# Mutating an antibody against a bacterial plasmid stabilization protein

The surface that this antibody covered was made mostly of loops. One loop mixed hydrophobic and charged side chains, another formed the end of the protein chain, and several strand residues and a helical arginine completed the site. The target was a bacterial plasmid stabilization system protein, or possibly one domain of it.

Target sequence: MPHVIVTAGAAEGLERCRQFLATKAPEAARRAGQAIERQLRLLETAPDIGRPFPEMPELRELVIAFGDSGYVALYRHEPTADAVYVLAFRHQKEAGY

The binder was an antibody Fv, the paired variable domains of a heavy chain (HC) and a light chain (LC).

Starting design: VH: EVQLVQSGAEVKKPGESLKISCKGSGYRFADFGIAWVRQMPGKGLEWMGMILLVISDTRYSPSFQGQVTISADKSITTAYLQWSSLKASDTAMYYCARLVLSHGSRLDYWGQGTLVTVSS VL: DIVMTQTPLSSPVTLGQPASISCRSSQSLVDSDGYNGLSWLQQRPGQPPRLLIYKASNRFSGVPDRFSGSGAGTDFTLKISRVEAEDVGVYYCMQGFRLPRTFGGGTKVEIK

Structure prediction before any mutation:
Amino acid sequence: MPHVIVTAGAAEGLERCRQFLATKAPEAARRAGQAIERQLRLLETAPDIGRPFPEMPELRELVIAFGDSGYVALYRHEPTADAVYVLAFRHQKEAGY
Amino acid sequence: EVQLVQSGAEVKKPGESLKISCKGSGYRFADFGIAWVRQMPGKGLEWMGMILLVISDTRYSPSFQGQVTISADKSITTAYLQWSSLKASDTAMYYCARLVLSHGSRLDYWGQGTLVTVSS
Amino acid sequence: DIVMTQTPLSSPVTLGQPASISCRSSQSLVDSDGYNGLSWLQQRPGQPPRLLIYKASNRFSGVPDRFSGSGAGTDFTLKISRVEAEDVGVYYCMQGFRLPRTFGGGTKVEIK
Repeated sequence: MPHVIVTAGAAEGLERCRQFLATKAPEAARRAGQAIERQLRLLETAPDIGRPFPEMPELRELVIAFGDSGYVALYRHEPTADAVYVLAFRHQKEAGY
Repeated sequence: EVQLVQSGAEVKKPGESLKISCKGSGYRFADFGIAWVRQMPGKGLEWMGMILLVISDTRYSPSFQGQVTISADKSITTAYLQWSSLKASDTAMYYCARLVLSHGSRLDYWGQGTLVTVSS
Repeated sequence: DIVMTQTPLSSPVTLGQPASISCRSSQSLVDSDGYNGLSWLQQRPGQPPRLLIYKASNRFSGVPDRFSGSGAGTDFTLKISRVEAEDVGVYYCMQGFRLPRTFGGGTKVEIK
């Protein structure tokens, strides 16, 4: 099973999203953190569950539902390294990737 | 408020080096890509290549592989296009554009262009 | 490489009348989610290109509703319902489905 590695870019995105929600609704921020953790753990057993980019199919998006919207994790599965690198993280309504 | 501002027009001689820039502002620069597009005088658009800042990866069109270098400096939110030895045939307008990869990728915001003139 | 073929090369249009531009790709642009990786760009005289339409039919922010895109797979159309003087320029389709990205040859829209 691949190791899931959160890169600096993803960690920055995770903290940005946590701070935004925690300012408005601390309890919801805790629940969102739990949902995010559960979904990222799925990559340990189903590393190809995310939607691939057509131009760069080694890159995938994992959509994480939460409330009326959700989050998007950008990741790359590296089979030769037995690893999944989570590269970026954002709220679904933010522009990106 | 998203802006891509390119460096000014250049007049060069064959064999000279050149590095032109594209500075992004109004968005999280490191979350997107930057593509470079050539437009020769009176001609259409040509994809030169891109840099994906989220993974620090550079991809070139086969026609431009080995002809130019694409790079970026995230700390000053700037991408670059570089020639080691210009040719007269490099005379063109060069555009940078912000690259969004998701859902059939697109070039959503464009720089104003940098005119490069190479003549002896 | 995916070849993008645009027709017509030139589209002279009477002010206030519709214009229609066709783009055909050498292979399907439909991704696994059913989205078409096709964009339409406008380049006014002396200006950089700007994005009009992405995912075949989605208008980009700030684009007037007289511009619409349609089509799927390999055949796509850009329509301008009522051409205005500011719509003069060259229109390009671009596929964002496979690297390298490729553009159509362009269609010049002019008033006449």

All structures and outcomes described here were computed predictions, and none was checked by experiment. Binder residues carry the label HC or LC, while residues without it belong to the target. Numbering runs sequentially along each chain and follows no antibody convention. Each step made one mutation in the parent, meaning the best design up to that point.

## Step 1: HC arginine 59 to glutamate

The binder was modified by changing HC arginine 59 to glutamate, and its predicted affinity fell sharply. In the second heavy-chain binding loop, CDR-H2, HC Arg59 had rested against Met56 and formed a salt bridge with Glu58.

The variant could not be placed reliably on the target, so its contacts were unknown. A reasonable inference was that glutamate turned the attraction to Glu58 into repulsion. The starting design remained the parent.

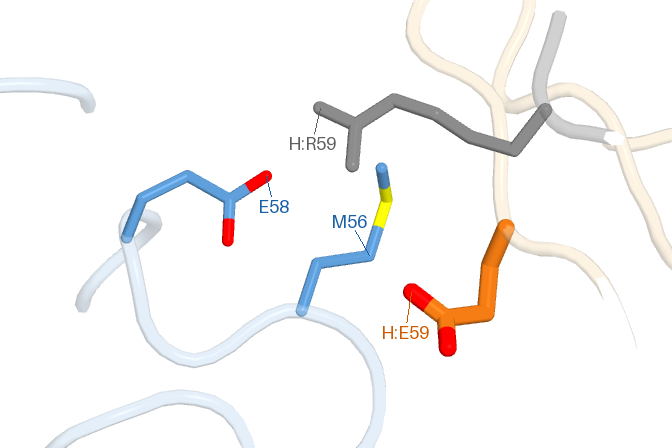
HC arginine 59 to glutamate, with the old side chain in gray, the new one in orange, and target residues Met56 and Glu58 in blue. These views use one predicted model apiece and draw its polar contacts as dashes; only those that persist from model to model count as bonds in the text.

## Step 2: HC arginine 28 to threonine

All told, the HC arginine 28 to threonine variant was predicted to bind more weakly. In CDR-H1, HC Arg28 had formed a salt bridge with Glu94 and lain against Arg16, despite the positive charge on both arginines.

Again, no trustworthy model of the complex emerged. Threonine, being short and neutral, could not have kept the salt bridge and probably lacked the reach for the packing. The mutation was dropped.

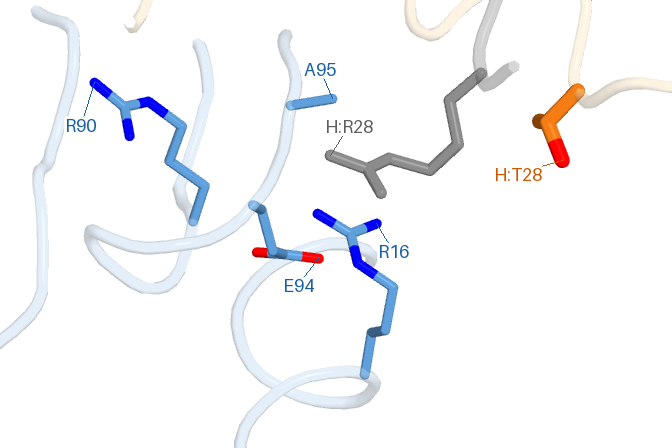
HC arginine 28 to threonine, with target residues Arg16, Arg90, Glu94 and Ala95.

## Step 3: HC histidine 103 to arginine

With HC histidine 103 changed to arginine, the modelled association seemed to improve. This CDR-H3 histidine had made a hydrogen bond to Arg51, whereas the arginine lay against that residue. Elsewhere, HC Leu101 gained contact with Glu55 and LC Tyr35 with Pro54, while LC Asp33 lost its salt bridge to Arg51.

Two arginines can stack their flat guanidinium groups despite having like charges. Here the added packing may have outweighed the electrostatic cost. This variant became the parent.

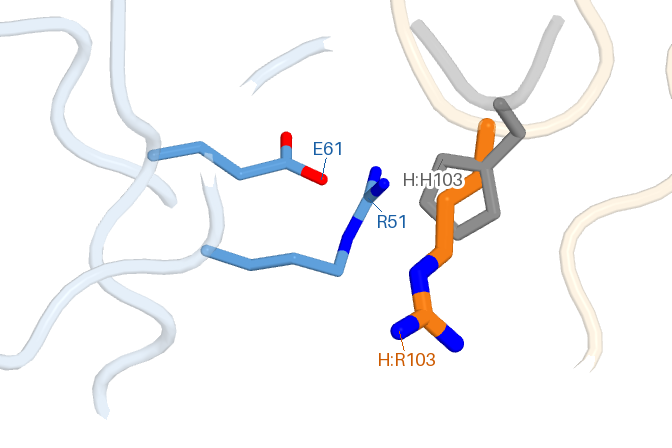
HC histidine 103 to arginine, with target residues Arg51 and Glu61.

## Step 4: LC phenylalanine 97 to tyrosine

For LC phenylalanine 97 to tyrosine, predicted binding moved in neither direction. Either ring at this CDR-L3 position sat against Pro54, and the added hydroxyl found no partner on the target. HC Arg103 lost its packing against Arg51, without an evident net penalty.

Aromatic rings pair well with proline, and the ring seemed to be what mattered. The parent kept its phenylalanine.

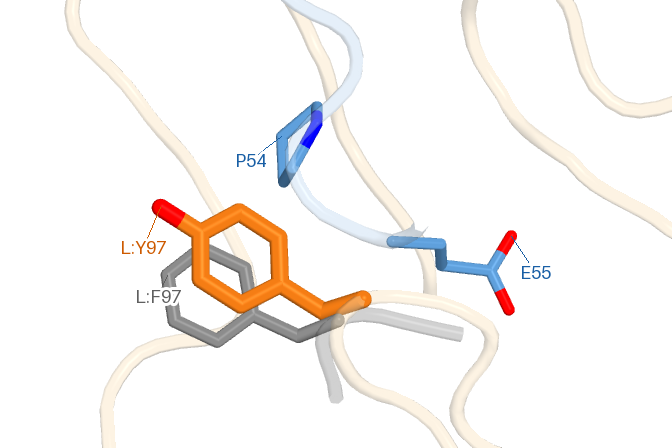
LC phenylalanine 97 to tyrosine, with target residues Pro54 and Glu55.

## Step 5: HC leucine 101 to proline

Changing HC leucine 101 to proline brought a large fall in computed affinity. In CDR-H3, the leucine had touched Glu55 and shared a backbone hydrogen bond with Tyr97, whereas proline met only Gly96. HC Val54, HC Ile55 and LC Phe97 also lost their respective contacts with Leu74, Leu59 and Pro54, although HC Asp31 gained packing with Tyr97 and HC Arg59 with Met56.

Proline has no backbone amide hydrogen and restricts the shape of a loop, which may explain why the disturbance spread so widely. The leucine was retained.

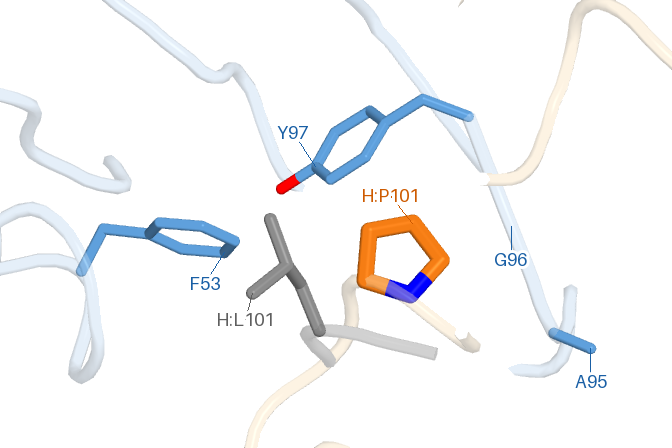
HC leucine 101 to proline, with the old binder superimposed on the new pose and target residues Phe53, Ala95, Gly96 and Tyr97 drawn.

## Step 6: HC aspartate 31 to glycine

Overall, the HC aspartate 31 to glycine variant was predicted to bind far more strongly. This CDR-H1 position kept its backbone hydrogen bond with Tyr97, so the contact changes lay elsewhere. HC Arg28 gained a hydrogen bond to the Tyr97 backbone, and HC Arg59 settled against Met56. HC Leu101 lost its backbone bond to Tyr97, and both it and LC Arg101 lost packing with Glu55.

Glycine takes up little room and permits unusual backbone angles, so it may have let the loop fit better around the end of the target chain. The new parent carried both HC Gly31 and HC Arg103.

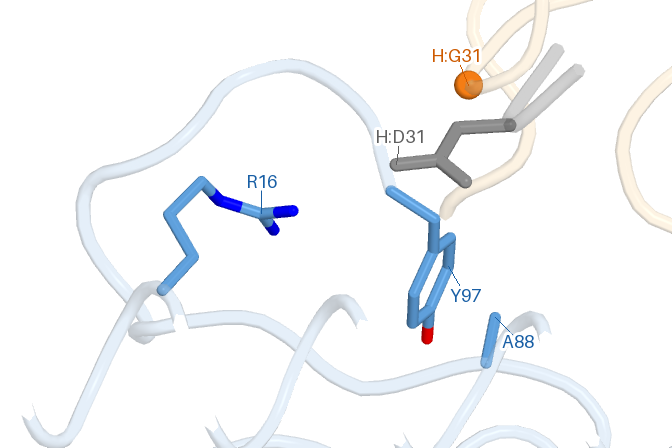
HC aspartate 31 to glycine, with target residues Arg16, Ala88 and Tyr97.

## Step 7: HC glycine 31 to methionine

With HC glycine 31 changed to methionine, the modelled association appeared to deteriorate. Methionine reached Arg90, but the hydrogen bonds to Tyr97 from this position and from HC Arg28 both disappeared.

HC Leu101 recovered its backbone bond to Tyr97 and LC Arg101 its packing with Glu55, partly reversing the previous step. This suggested that glycine had offered something beyond the removal of a negative charge. It stayed in the parent.

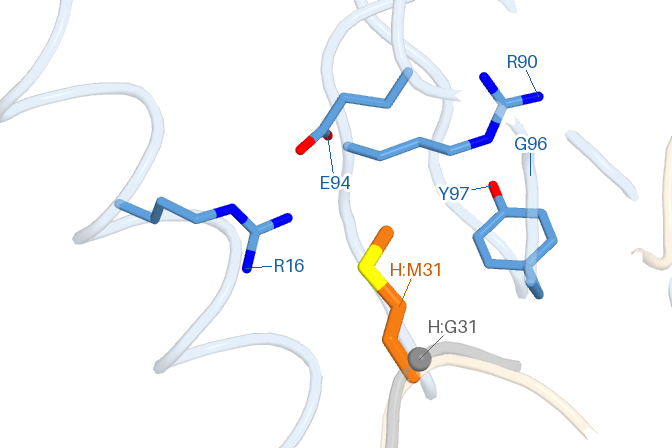
HC glycine 31 to methionine, with target residues Arg16, Arg90, Glu94, Gly96 and Tyr97.

## Step 8: HC arginine 103 to serine

For HC arginine 103 to serine, the direction of predicted binding was downward. In the parent, the arginine had lain along Arg51 and donated a hydrogen bond to the Pro52 backbone. Serine made no lasting contact with the target, though HC Ser105 gained a hydrogen bond to Glu55.

Removing the like-charge pairing apparently did not repay the loss of a side chain long enough to reach this loop. The arginine was kept.

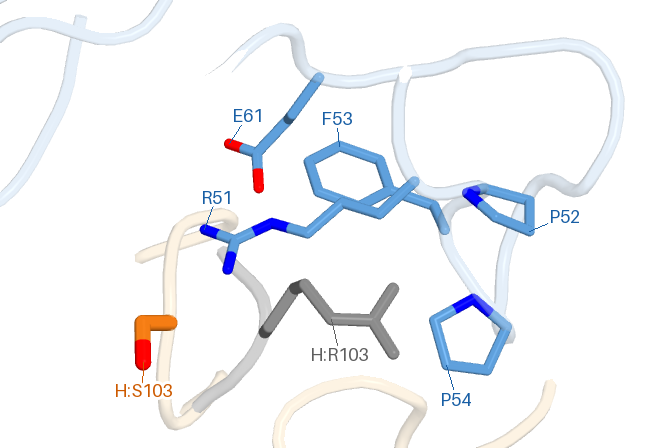
HC arginine 103 to serine, with target residues Arg51, Pro52, Phe53, Pro54 and Glu61.

## Step 9: HC serine 102 to isoleucine

When HC serine 102 was changed to isoleucine, the expected affinity dropped steeply. This CDR-H3 serine had only grazed Phe53, Glu61 and Arg90. Isoleucine pressed against Phe53 and Tyr97 and formed a backbone hydrogen bond with the latter.

These richer contacts did not explain the loss. One possibility was that a branched, nonpolar side chain strained the loop or kept water from the charged residues nearby. The parent was unchanged.

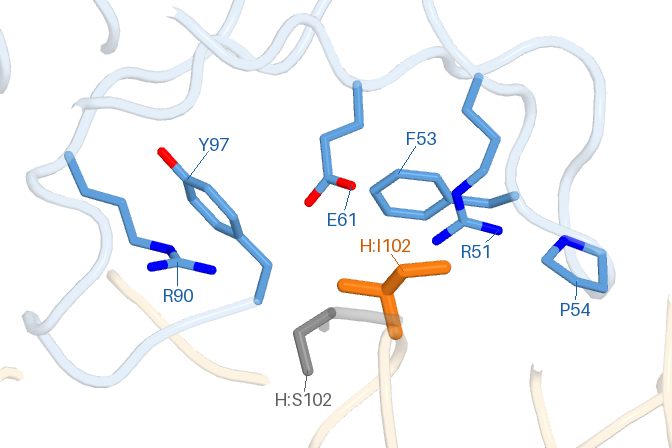
HC serine 102 to isoleucine, with target residues including Phe53, Glu61, Arg90 and Tyr97.

## Step 10: HC arginine 28 to tyrosine

All told, the HC arginine 28 to tyrosine variant bound much more weakly in the prediction. Tyrosine lay against Glu12, giving up the arginine's contact with Arg16 and its hydrogen bond to Tyr97. Farther away, HC Arg103 lost its packing with Arg51 and its bond to Pro52, and LC Phe97 lost a backbone bond to Glu55.

New contacts from HC Leu101 and HC Ser102 to Tyr97, and a restored salt bridge from LC Asp33 to Arg51, did not compensate. Together with step 2, this suggested a need for arginine's flexible reach and charged tip. HC Arg28 remained.

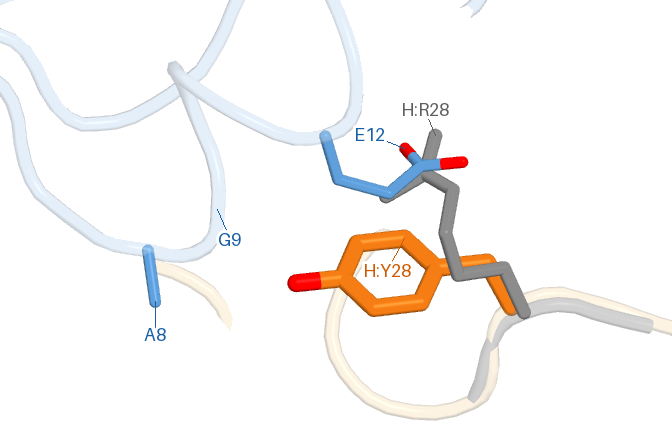
HC arginine 28 to tyrosine, with the old binder superimposed on the new pose and target residues Ala8, Gly9 and Glu12 drawn.

## Step 11: HC glycine 31 to tyrosine

With HC glycine 31 changed to tyrosine, the computed association seemed to weaken. The ring leaned on Glu12 and Arg16, but this position and HC Arg28 again lost their hydrogen bonds to Tyr97. HC Val100 replaced HC Phe32 against Ala95, and HC Leu101 gained packing and a backbone bond with Tyr97.

As with methionine, a large side chain found contacts of its own, apparently at the expense of the arrangement that glycine allowed. It was not carried forward.

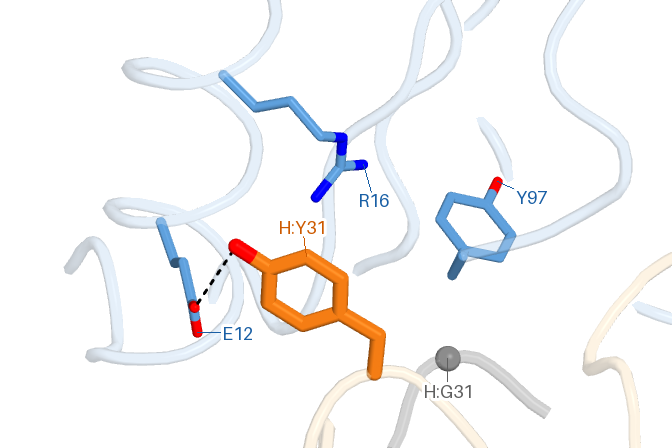
HC glycine 31 to tyrosine, with target residues Glu12, Arg16 and Tyr97.

## Step 12: HC leucine 101 to tryptophan

For HC leucine 101 to tryptophan, predicted binding showed no clear shift. In this parent, leucine had touched Phe53 and Leu74. Tryptophan kept both contacts, extended to Met56 and Leu59, and made a hydrogen bond to Glu55.

The hydrophobic patch evidently had room for a larger residue, although the cost of fitting it may have cancelled any gain. Leucine stayed in the parent.

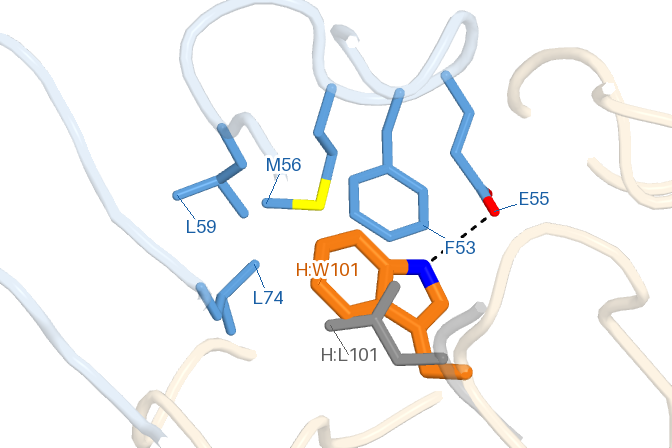
HC leucine 101 to tryptophan, with target residues Phe53, Glu55, Met56, Leu59 and Leu74.

## Step 13: LC leucine 99 to isoleucine

The binder was altered by changing LC leucine 99 to isoleucine, and its predicted affinity held steady. Both residues rested against Glu55 from CDR-L3. These isomers differ in where they branch, and the contact seemed indifferent to that detail. The mutation was not adopted.

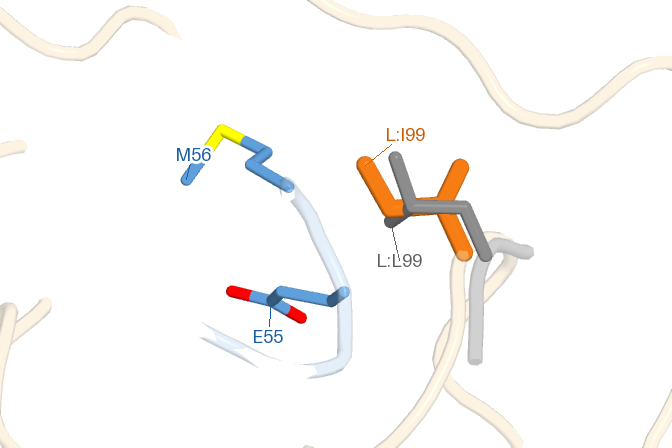
LC leucine 99 to isoleucine, with target residues Glu55 and Met56.

## Step 14: HC glycine 31 to phenylalanine

On balance, the HC glycine 31 to phenylalanine variant was predicted to bind far more weakly. Like tyrosine, the ring met Glu12 and Arg16, both CDR-H1 hydrogen bonds to Tyr97 vanished, and HC Phe32 left Ala95. HC Val54 gained contact with Gly9, HC Val100 with Ala95, and HC Leu101 with the Tyr97 backbone.

Bulk again seemed the likely problem, though the contacts did not show why phenylalanine fared worse than tyrosine. Glycine was retained.

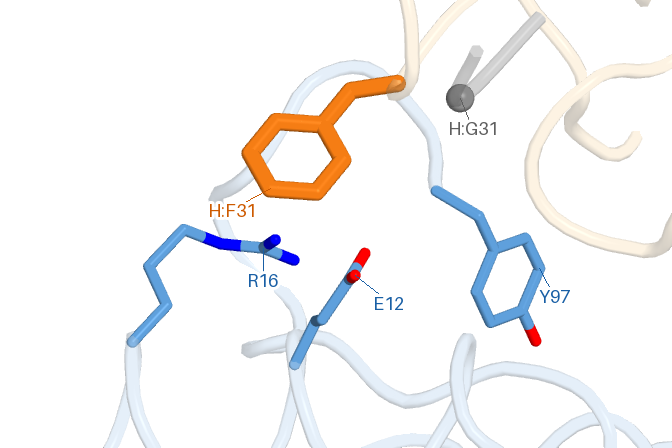
HC glycine 31 to phenylalanine, with target residues Glu12, Arg16 and Tyr97.

## Step 15: LC arginine 101 to tyrosine

With LC arginine 101 changed to tyrosine, the modelled association seemed to hold. This CDR-L3 arginine had formed a salt bridge with Glu55. Tyrosine instead lay against the glutamate and made a hydrogen bond to it, while HC Ser105 and LC Tyr35 each added another.

Several neutral donors could apparently stand in for a charged partner. With no clear gain, the parent kept its arginine.

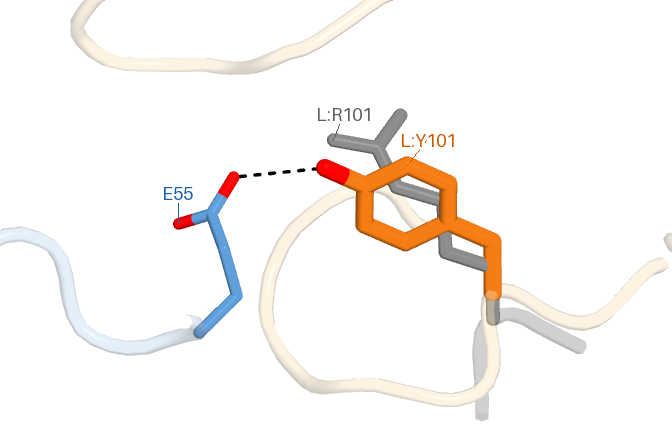
LC arginine 101 to tyrosine, with target residue Glu55.

## The final design: HC aspartate 31 to glycine and HC histidine 103 to arginine

The best design was the parent established in step 6. Its interface was modelled with confidence, and it was predicted to bind far more strongly than the starting design.

Final design: VH: EVQLVQSGAEVKKPGESLKISCKGSGYRFAGFGIAWVRQMPGKGLEWMGMILLVISDTRYSPSFQGQVTISADKSITTAYLQWSSLKASDTAMYYCARLVLSRGSRLDYWGQGTLVTVSS VL: DIVMTQTPLSSPVTLGQPASISCRSSQSLVDSDGYNGLSWLQQRPGQPPRLLIYKASNRFSGVPDRFSGSGAGTDFTLKISRVEAEDVGVYYCMQGFRLPRTFGGGTKVEIK

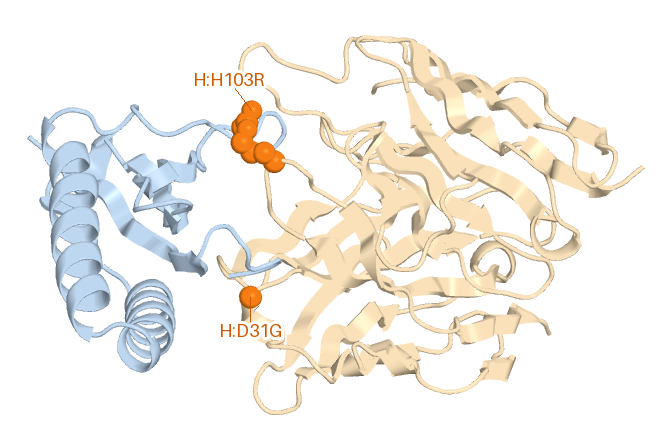
The whole final complex, with the target in pale blue, the binder in pale orange, and the side chains that differ from the start as orange spheres.

## What this target wanted from a binder

At the end of the target chain, the predictions favored glycine at HC 31 and arginine at HC 28, both hydrogen-bonded to the Tyr97 backbone. At the Arg51 to Glu58 loop, they favored arginine at HC 103 to reach Arg51 and Pro52, and arginine at HC 59 to pair with Glu58.

The hydrophobic patch around Phe53 and Leu74 accepted leucine or tryptophan at HC 101. In the final model, HC Met50 and HC Leu52 also covered Met56, and HC Ile55 covered Leu59 and Leu87, though these positions were never varied. The light chain tolerated either aromatic ring tried at LC 97 against Pro54. Beside Glu55, it allowed leucine or isoleucine at LC 99 and a charged or neutral hydrogen-bond donor at LC 101.

The predictions disfavored aspartate or bulky residues at HC 31, threonine or tyrosine at HC 28, charge reversal at HC 59, proline at HC 101, isoleucine in place of the small HC Ser102, and serine at HC 103. Extra contacts alone did not reliably improve predicted binding. The favored binder had long side chains where the target had to be reached, and small ones where its own loops seemed to need room.